The target is ferrous iron transport protein A from Micrococcales, or possibly one domain of it, and the binder is an antibody Fv with a heavy and a light chain.

Target sequence: MKDLSRVASRLGKRRVPVAARVPRTLDSVAIGEAGVTVSGFRADVAPEIGRRLGDLGFVVGAPVTVVRRAPFSGPVIVDIAGYEIALRVGEARRIVVSEAR

Starting design: VH: QVQLVQSGAEVKKPGASVKVSCKVSGYSITSYNVHWVRQAPGKGLEWMGGFLALIDNTIYAQKFQGRVTMTEDTSTDTAYMELSSLRSEDTAVYYCATKEAGRPGGNWFDPWGQGTLVTVSS VL: QSVVTQPPSVSAAPGQKVTISCSGSSSNIEYFKVSWYQQLPGTAPKLLIYDDNKRASGIPDRFSGSKSGTSATLGITGLQTGDEADYYCGTTDYDKNEIVFGGGTKLTVL

Co-folded model of the target and the binder:
């Protein structure tokens, strides 16, 4: 096993390869986590579901905060741009998020 | 501080459309989510939808989806609610009501406009 | 019919205490915050209580709100004749993804 600190010193700081990263979705956001914005939907989302989520305010750039989670796979309560709404866990899983800049 | 002044009463025939205005003063309309709530004579309050200022997006109650359009003109700080295909059951007082955009907490409204009576009769 | 319910009327004498209930379900009151509004005859609703139990600016402390499980309560003490009005609870309903109001309670001060 090579010593990663010596390799990093010679080549500068090495980044972890990006190709292995899984997109973060709203269902994985911690309660009260700041700086989260909607960046899109998962690729497998049906058009009518995406339309409904957009009608609920989930558009690219929207600031979102998870406020509460109901037990037993119950709804995830989120604040989107100053409006509280509930999503089923499956709906939240479809919404891709990123950290605000 | 923030004040909401609505357009005057209207009388419409069935099948027509109505567009009610709500002027926001004291602060820019972009600082507020503007919602619309109606109340038929002798009845309770019914939420119709809201405009989320931070994302320039609307949320409509399903009952009104397809008949209502909520818009804003930021150059005049005025919100509009247009309801089409009017029926006698749409006779009501229409209120605009606000919450500061991005303010945390639940879905509550303060202040409210004075209301606009829309009467639909033949 | 609203998915949250209120008694249609309540009454009490001046100086007395009254409570107004707002009954809902796990799809609304249990997980969403409740607000309360006073509507005097011929006027727009006025916010009394927001976020279950917080008084709006300028509202005297004889108005209070509480929530337990699927039910919320507005309490009014030291009743005055000027409190005679319709009172509405509001919340969000998950099944509709909409803001909903109770049917209203007419308070009569006798």
């Amino acid at each position: 096993m090579k010593d990663l600190s010596r390799v990093a010193s010679r080549l500068g700081k090495r980044r972890v390869p990006v190709a292995a990263r899984v997109p973060r979705t709203l269902d994985s956001v911690a309660i009260g986590e700041a700086g989260v914005t909607v960046s899109g939907f998962r690729a497998d989302v049906a058009p009518e579901i995406g339309r409904r989520l957009g009608d609920l305010g989930f558009v690219v750039g929207a600031p979102v905060t998870v406020v509460r989670r109901a037990p037993f796979s119950g709804p995830v309560i989120v604040d989107i741009a100053g409006y509280e709404i509930a999503l089923r866990v499956g709906e939240a899983r479809r919404i891709v998020v990123s950290e605000a800049r | 501080q923030v004040q909401l002044v609505q357009s005057g009463a209207e009388v419409k025939k069935p099948g027509a459309s109505v567009k009610v205005s709500c002027k926001v003063s004291g602060y820019s309309i972009t600082s507020y989510n503007v919602h619309w709530v109606r109340q038929a004579p002798g009845k309770g309050l019914e939420w119709m939808g809201g405009f989320l200022a931070l994302i320039d997006n609307t949320i409509y109650a399903q009952k009104f989806q397809g008949r209502v359009t909520m818009t804003e003109d930021t150059s005049t700080d005025t919100a509009y609610m247009e309801l089409s295909s009017l029926r006698s059951e749409d006779t009501a007082v229409y209120y605009c009501a606000t919450k500061e955009a991005g303010r945390p907490g639940g879905n509550w409204f303060d202040p409210w406009g004075q209301g606009t009576l829309v009467t639909v009769s033949s | 019919q609203s998915v949250v319910t209120q008694p249609p009327s309540v009454s009490a004498a001046p100086g007395q205490k009254v409570t107004i209930s707002c009954s809902g379900s796990s799809s609304n009151i249990e997980y969403f915050k409740v607000s309360w509004y006073q509507q005097l005859p011929g006027t727009a609703p006025k916010l009394l209580i927001y976020d279950d139990n917080k008084r709006a600016s300028g509202i005297p402390d004889r108005f209070s709100g509480s929530k337990s499980g699927t039910s919320a309560t507005l309490g009014i003490t030291g009743l005055q004749t000027g409190d005679e009005a319709d009172y509405y609870c509001g919340t969000t309903d998950y099944d509709k993804n909409e803001i909903v109001f109770g049917g209203g309670t007419k308070l009569t001060v006798l």

The site centres on the target strands carrying I77, D79 and Y83 to L87, and on the turn at A81 and G82. Around them lie the stretch from G54 to P63 and a strand bearing T65, R68 and A70. Numbering is sequential along each chain rather than following an antibody scheme. Binder residues are marked heavy or light, and unmarked residues belong to the target.

All structures and binding effects here are computed, and none is a laboratory measurement. Each variant is compared with the baseline, the best design so far, which is initially the starting design.

Heavy I59->M + light N97->W is predicted to bind far more weakly than the baseline. Heavy M59 rests on L56 and Y83, as the isoleucine does. Light W97, in CDR-L3, keeps the asparagine's contact with I85, extends to R52, L56 and E91, and hydrogen bonds to the A86 backbone. However, heavy W47 leaves Y83 and light Y94 loses a hydrogen bond to R88. A largely nonpolar ring may sit poorly in this partly charged spot, though either mutation could be responsible.

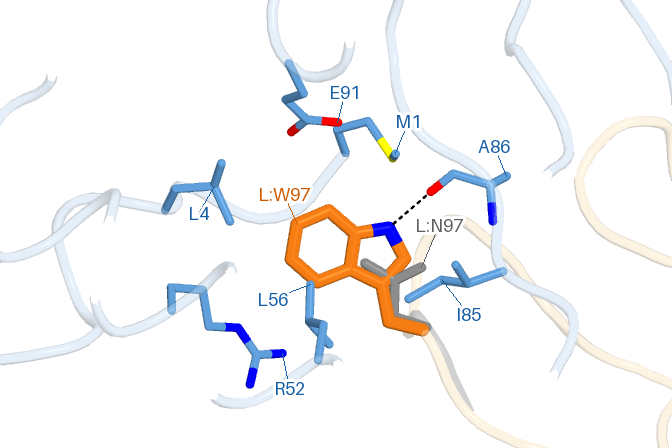
Light N97->W near target R52, L56, I85 and E91, with the old binder overlaid on the new pose, the old side chain gray, the new one orange and target residues blue. In every panel, a dashed line is a polar contact in that particular model; the description keeps to bonds found in a majority of the models.

In summary, light N97->M + light E98->V is a predicted setback. Light M97 adds L56 to the existing I85 contact, while light V98 gives up the glutamate's faint touch on Y83. Light Y94 also comes off L87. Removing both polar side chains from CDR-L3 may cost more than the extra nonpolar contact returns.

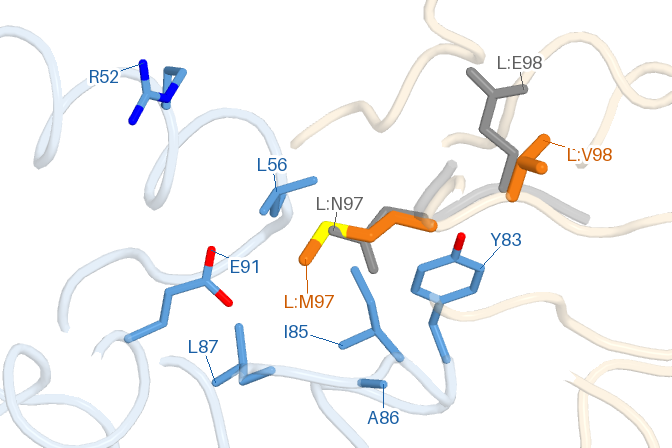
Light N97->M + light E98->V, with target L56, Y83, I85 and L87.

With heavy L54->Y + heavy G106->H, the modelled antibody binds much worse. In the baseline, heavy L54 in CDR-H2 only grazes P63 and A81, and heavy G106 in CDR-H3 grazes E84. The variant has no reliable docked structure, so its contacts cannot be read. One possibility is that CDR-H3 needs the small size and backbone freedom of glycine here.

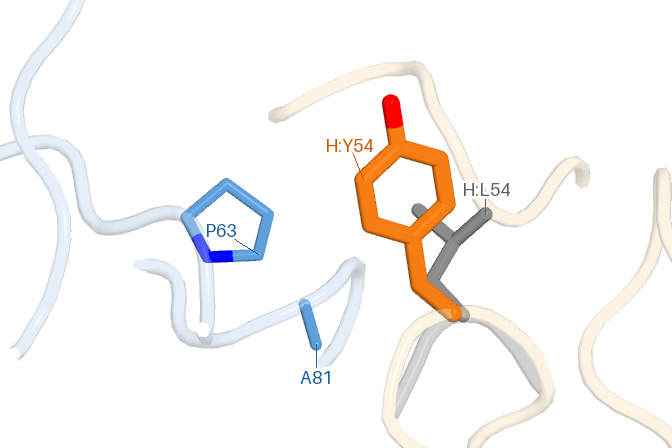
Heavy L54->Y beside target P63 and A81.

Predicted affinity after heavy N33->D + heavy L52->F is sharply reduced. Heavy N33, in CDR-H1, normally hydrogen bonds to the A81 backbone, and heavy L52 lies against A81 and Y83. Again the model cannot place the antibody with confidence. Aspartate lacks asparagine's hydrogen bond donor and phenylalanine needs more room than leucine, so either could disturb the fit around this turn.

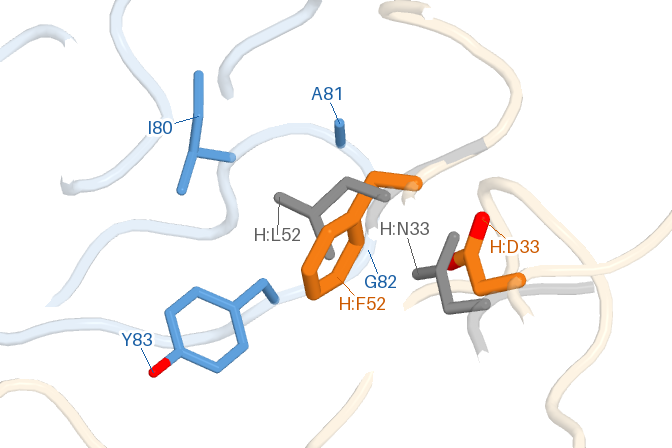
Heavy N33->D + heavy L52->F at target A81, G82 and Y83.

The computed verdict on heavy P104->V is beneficial. The proline in CDR-H3 scarcely reaches D79, whereas the valine packs against both T65 and D79. Heavy K99 and light N97 gain hydrogen bonds to G82 and Y83 respectively, although light Y94 loses one to R88. A compact branched side chain probably suits this strand surface, and removing the proline ring may let the loop settle. This variant becomes the baseline.

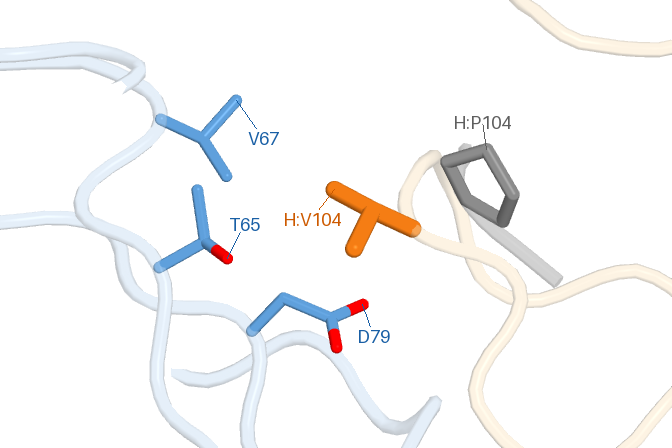
Heavy P104->V with target T65, V67 and D79.

The expected effect of heavy N57->K + heavy W108->D is stronger binding. Heavy N57 in CDR-H2 merely brushes G54 and G57, while the lysine reaches D55 and forms a salt bridge. Heavy position 108 has no stable target contact before or after. Heavy K99 also gains a salt bridge with D79, though light Y31 loses its backbone hydrogen bond to R68 and light K67 approaches that same positive residue. Pairing with the target's aspartates plausibly helps, but the mutations' shares cannot be separated. Both are carried forward.

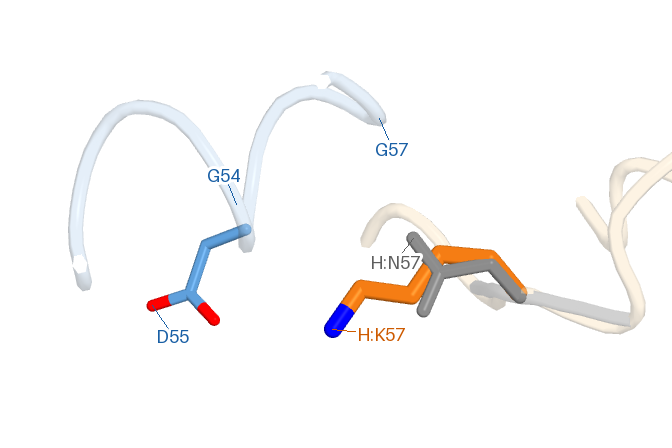
Heavy N57->K with target G54, D55 and G57.

Heavy T58->I + heavy N107->H has weaker predicted binding than the baseline. Heavy position 58 stays marginal to D55. Heavy H107 retains the asparagine's packing on Y83 and E84 but lacks its hydrogen bond to the E84 backbone. Neighbouring heavy G106 loses its bond to E84 too, and heavy L54 leaves A81. Light K33 gains a backbone bond to E84, which apparently does not make up for loosening CDR-H3.

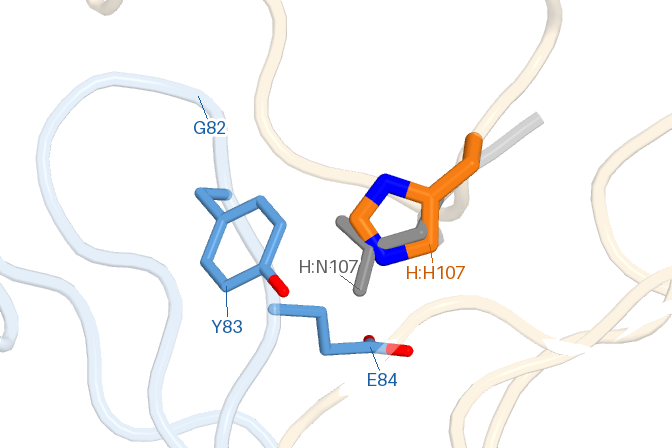
Heavy N107->H with target G82, Y83 and E84.

Heavy A101->R + light Y31->G amounts to a large computed setback. The arginine in CDR-H3 only skims A81 and G82, as the alanine does. In CDR-L1, light Y31 covers R68, A70, P71 and I77, while glycine keeps just a trace of contact with R68 and I77. A bulky charge without a partner or a more flexible CDR-L1 could each contribute, and the lost ring contacts need not be the cause.

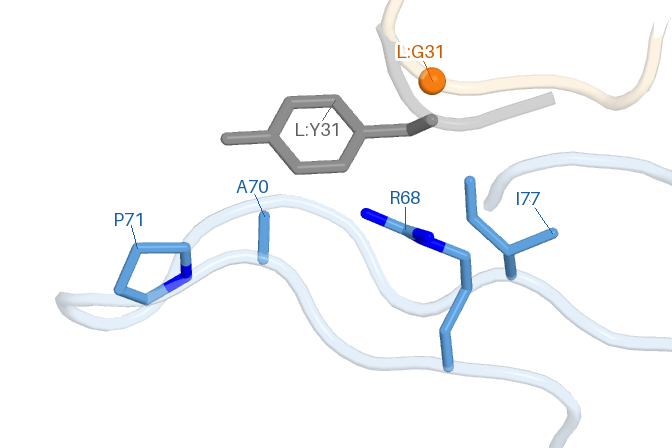
Light Y31->G with target R68, A70, P71 and I77.

The light E30->G + light Y94->I variant is predicted to bind about the same. Light position 30 remains at the fringe of R68, and light I94 lies on P75 and A86 just as the tyrosine does, suggesting that this patch does not require an aromatic ring. Light Y31 regains its bond to R68 and reaches P75, while heavy G105 and G106 lose backbone bonds to D79 and E84. These shifts may cancel, and the baseline stands.

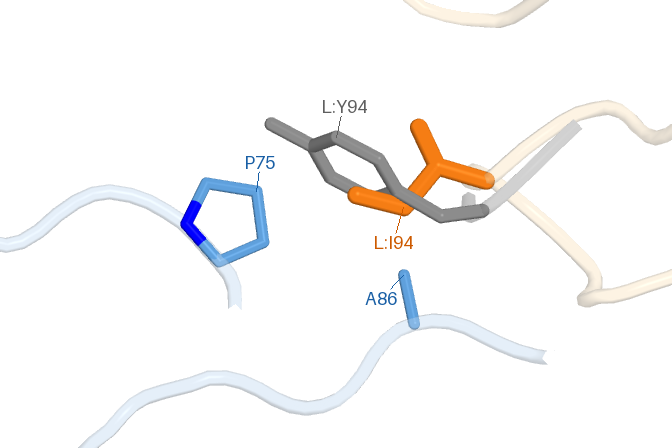
Light Y94->I with target P75 and A86.

After heavy L54->K + light Y31->S, modelled affinity is essentially unchanged. The lysine gives up the leucine's packing on A81. The serine loses the tyrosine's broad contact but makes a backbone hydrogen bond to R68, and light K67 no longer sits near that arginine. The ring at light position 31 therefore seems dispensable in this combination. Neither mutation is kept.

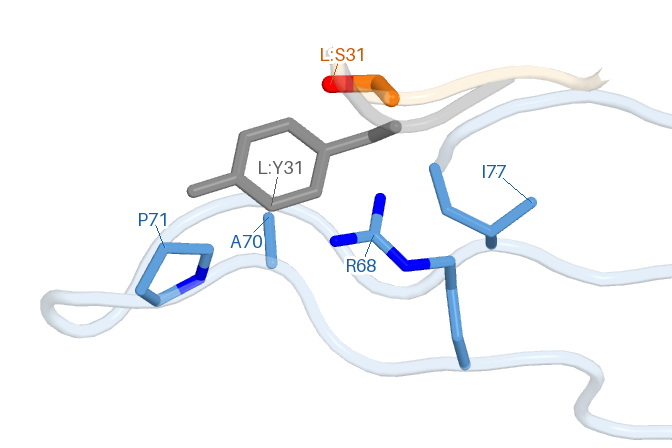
Light Y31->S with target R68, A70, P71 and I77.

Heavy V104->R comes out as detrimental in the prediction. The arginine keeps the valine's contact with T65 but loses D79 and forms no salt bridge with it, despite their opposite charges. Heavy G105 and G106 lose their backbone bonds to D79 and E84, although light K33 pairs with E84. The long side chain probably unseats a loop that valine lets lie close.

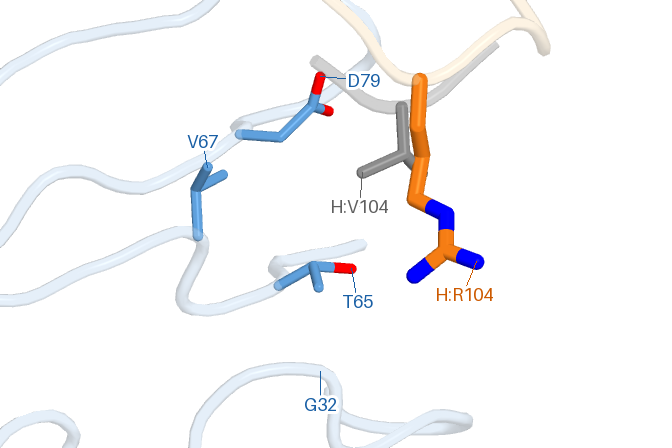
Heavy V104->R with target T65, V67 and D79.

With heavy T58->A + light E30->G, binding is expected to get stronger. Heavy A58 is as peripheral to D55 as the threonine, and light G30 drops the glutamate's slight contact with R68. Nearby, heavy L54 settles on P63, heavy K57 shifts its packing from D55 to V59, and light Y31 recovers its backbone bond to R68. Heavy H35 and W47 come away from Y83. The direct contacts do not explain the gain, which may come from loop adjustments. Both mutations enter the baseline.

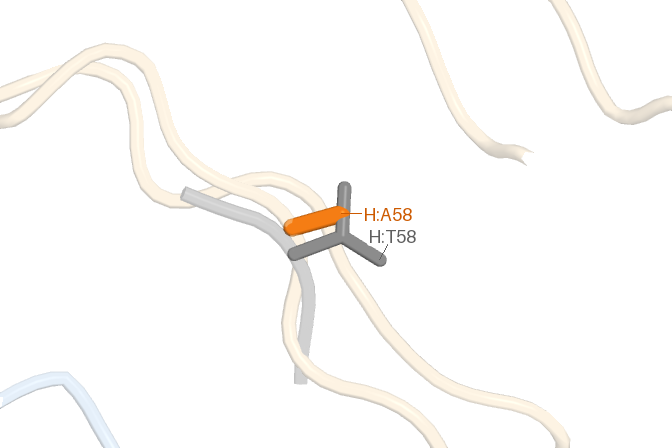
Heavy T58->A, with no target residue near enough to be drawn.

For heavy L54->Y + heavy K99->Y, computed binding is weaker than the baseline's. Heavy Y54 sits on P63 like the leucine. Heavy Y99, at the base of CDR-H3, keeps the hydrogen bond to the G82 backbone and packs there, but cannot reproduce the lysine's salt bridge with D79. That loss may outweigh the Y83 contacts gained by heavy H35, W47 and N107. The variant does dock with heavy Y54, which casts more suspicion on heavy G106->H for the earlier loss of a reliable structure.

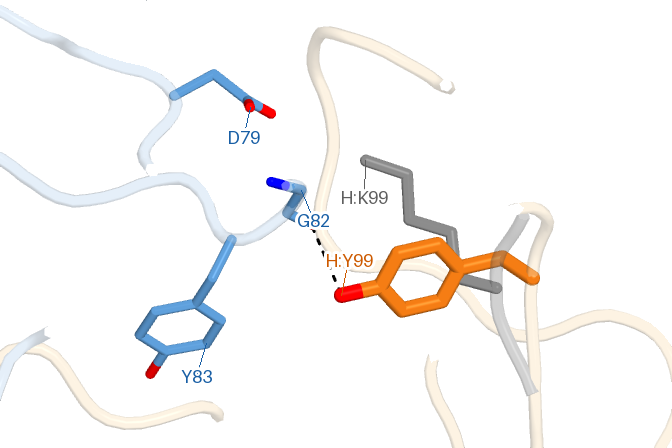
Heavy K99->Y with target D79, G82 and Y83.

Heavy K99->R + light K33->R is a neutral change in the model. Heavy R99 keeps the G82 bond but also misses the D79 salt bridge. Light K33 in CDR-L1 sits near the like-charged R68, whereas light R33 pairs with E84. One ion pair may be compensating for the other, and the baseline is retained.

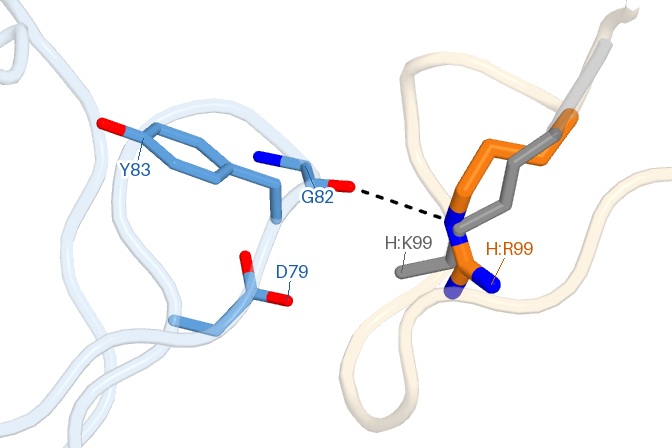
Heavy K99->R with target D79, G82 and Y83.

The heavy L52->F + heavy G106->S variant is predicted to bind worse. The phenylalanine holds Y83 but loses the leucine's contact with A81, and the serine loses the glycine's backbone hydrogen bond to E84. Heavy N107, light N97 and light I99 gain contacts with Y83 without rescuing it. Both positions have now been enlarged twice in unfavourable pairs, which suggests tight spaces, though neither is tested alone.

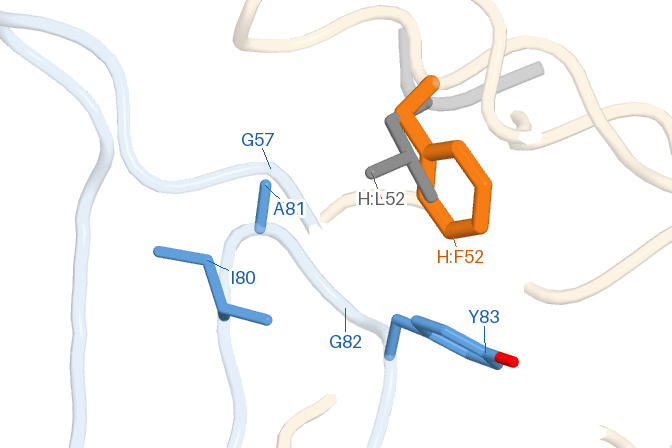
Heavy L52->F with target A81, G82 and Y83.

Expected affinity after heavy N33->I + heavy K57->I is reduced. Heavy I33 trades the hydrogen bond to the A81 backbone for packing on G82 and Y83. Heavy I57 only brushes G54, D55 and V59, where the lysine rests against V59, and heavy L54 leaves P63. Other heavy residues close in on Y83, but extra packing there seems a poor substitute for what the two polar side chains provide.

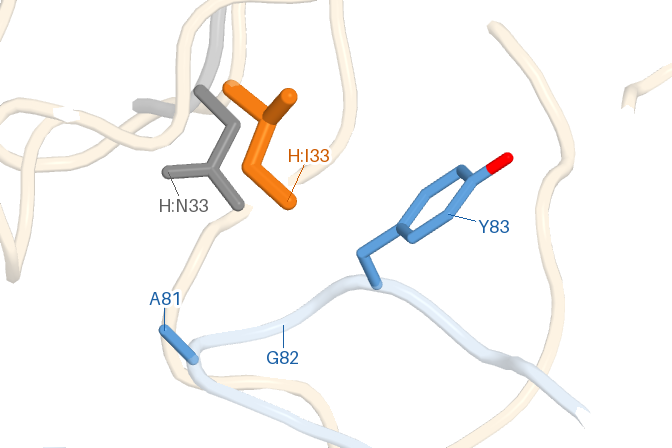
Heavy N33->I with target A81, G82 and Y83.

Light N97->R is computed to be inconsequential. The arginine keeps the asparagine's bond to the A86 backbone, swaps I85 for L56, and adds a backbone bond to Y83 and a salt bridge with E91. Light Y94 loses its bond to the R88 backbone. The position evidently has room for a long polar side chain, but the cost of ordering and desolvating it may offset the new interactions. The asparagine stays.

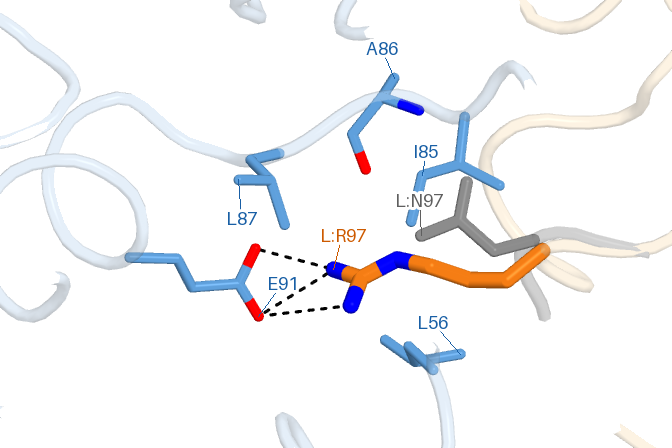
Light N97->R with target L56, I85, A86 and E91.

Heavy A101->S is predicted to make binding neither stronger nor weaker. Like the alanine, the serine lies just at the edge of A81 and G82, and its hydroxyl finds no target partner. The similar size probably explains the tolerance, and the mutation is not kept.

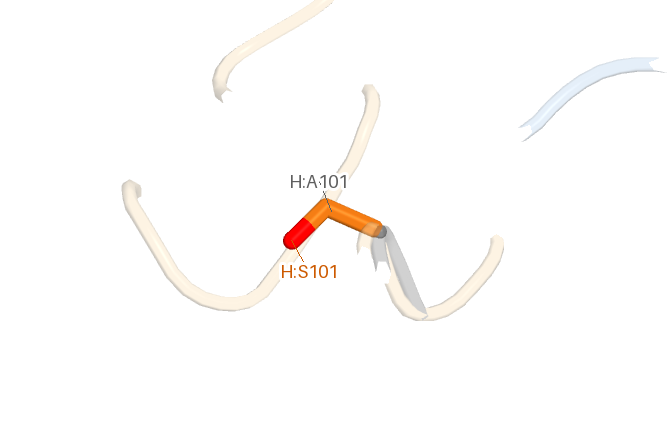
Heavy A101->S, with no target residue within drawing range.

The best design overall carries heavy N57->K + heavy T58->A + heavy P104->V + heavy W108->D + light E30->G. It has a confidently modelled interface and is predicted to bind far better than the starting design.

Final design: VH: QVQLVQSGAEVKKPGASVKVSCKVSGYSITSYNVHWVRQAPGKGLEWMGGFLALIDKAIYAQKFQGRVTMTEDTSTDTAYMELSSLRSEDTAVYYCATKEAGRVGGNDFDPWGQGTLVTVSS VL: QSVVTQPPSVSAAPGQKVTISCSGSSSNIGYFKVSWYQQLPGTAPKLLIYDDNKRASGIPDRFSGSKSGTSATLGITGLQTGDEADYYCGTTDYDKNEIVFGGGTKLTVL

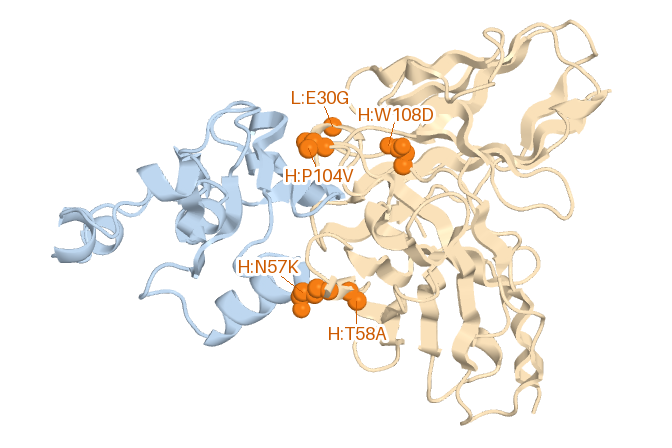
The whole final complex, with the target pale blue, the binder pale orange and side chains that differ from the start as orange spheres.

The predictions favor a binder that follows the target from D79 to A86 with closely fitted hydrogen bonds. Heavy N33 bonds to the A81 backbone, heavy K99 to D79 and G82, heavy G105 to D79, heavy G106 and N107 to E84, and light N97 to A86. These positions appear to want their polar side chains or glycines retained. Heavy position 104 wants a compact nonpolar residue against T65 and D79, and valine there is the only improvement traced to a single mutation.

Around this core, the favored packing comes from aliphatic heavy L52, I55 and I59 over L56, V59, A62, A81 and Y83, and from light F32 over I77 and E84 to A86. Heavy I55 and light F32 are never varied, so their role rests on the structures alone. Lysine at heavy 57, aspartate at heavy 108 and small residues at heavy 58 and light 30 are favored as parts of pairs. Heavy 54 and light 31, 33 and 94 tolerate some substitution in combination, while serine at heavy 101 and arginine at light 97 are tolerated alone.

The predictions argue against arginine at heavy 104. Less certainly, because the mutations come in pairs, they disfavor bulk at heavy 52, 101 and 106, replacing heavy N33 or N107, tyrosine at heavy 99, glycine at light 31 and large nonpolar residues at light 97. Added contact with Y83 or an extra salt bridge is not enough by itself to improve predicted binding.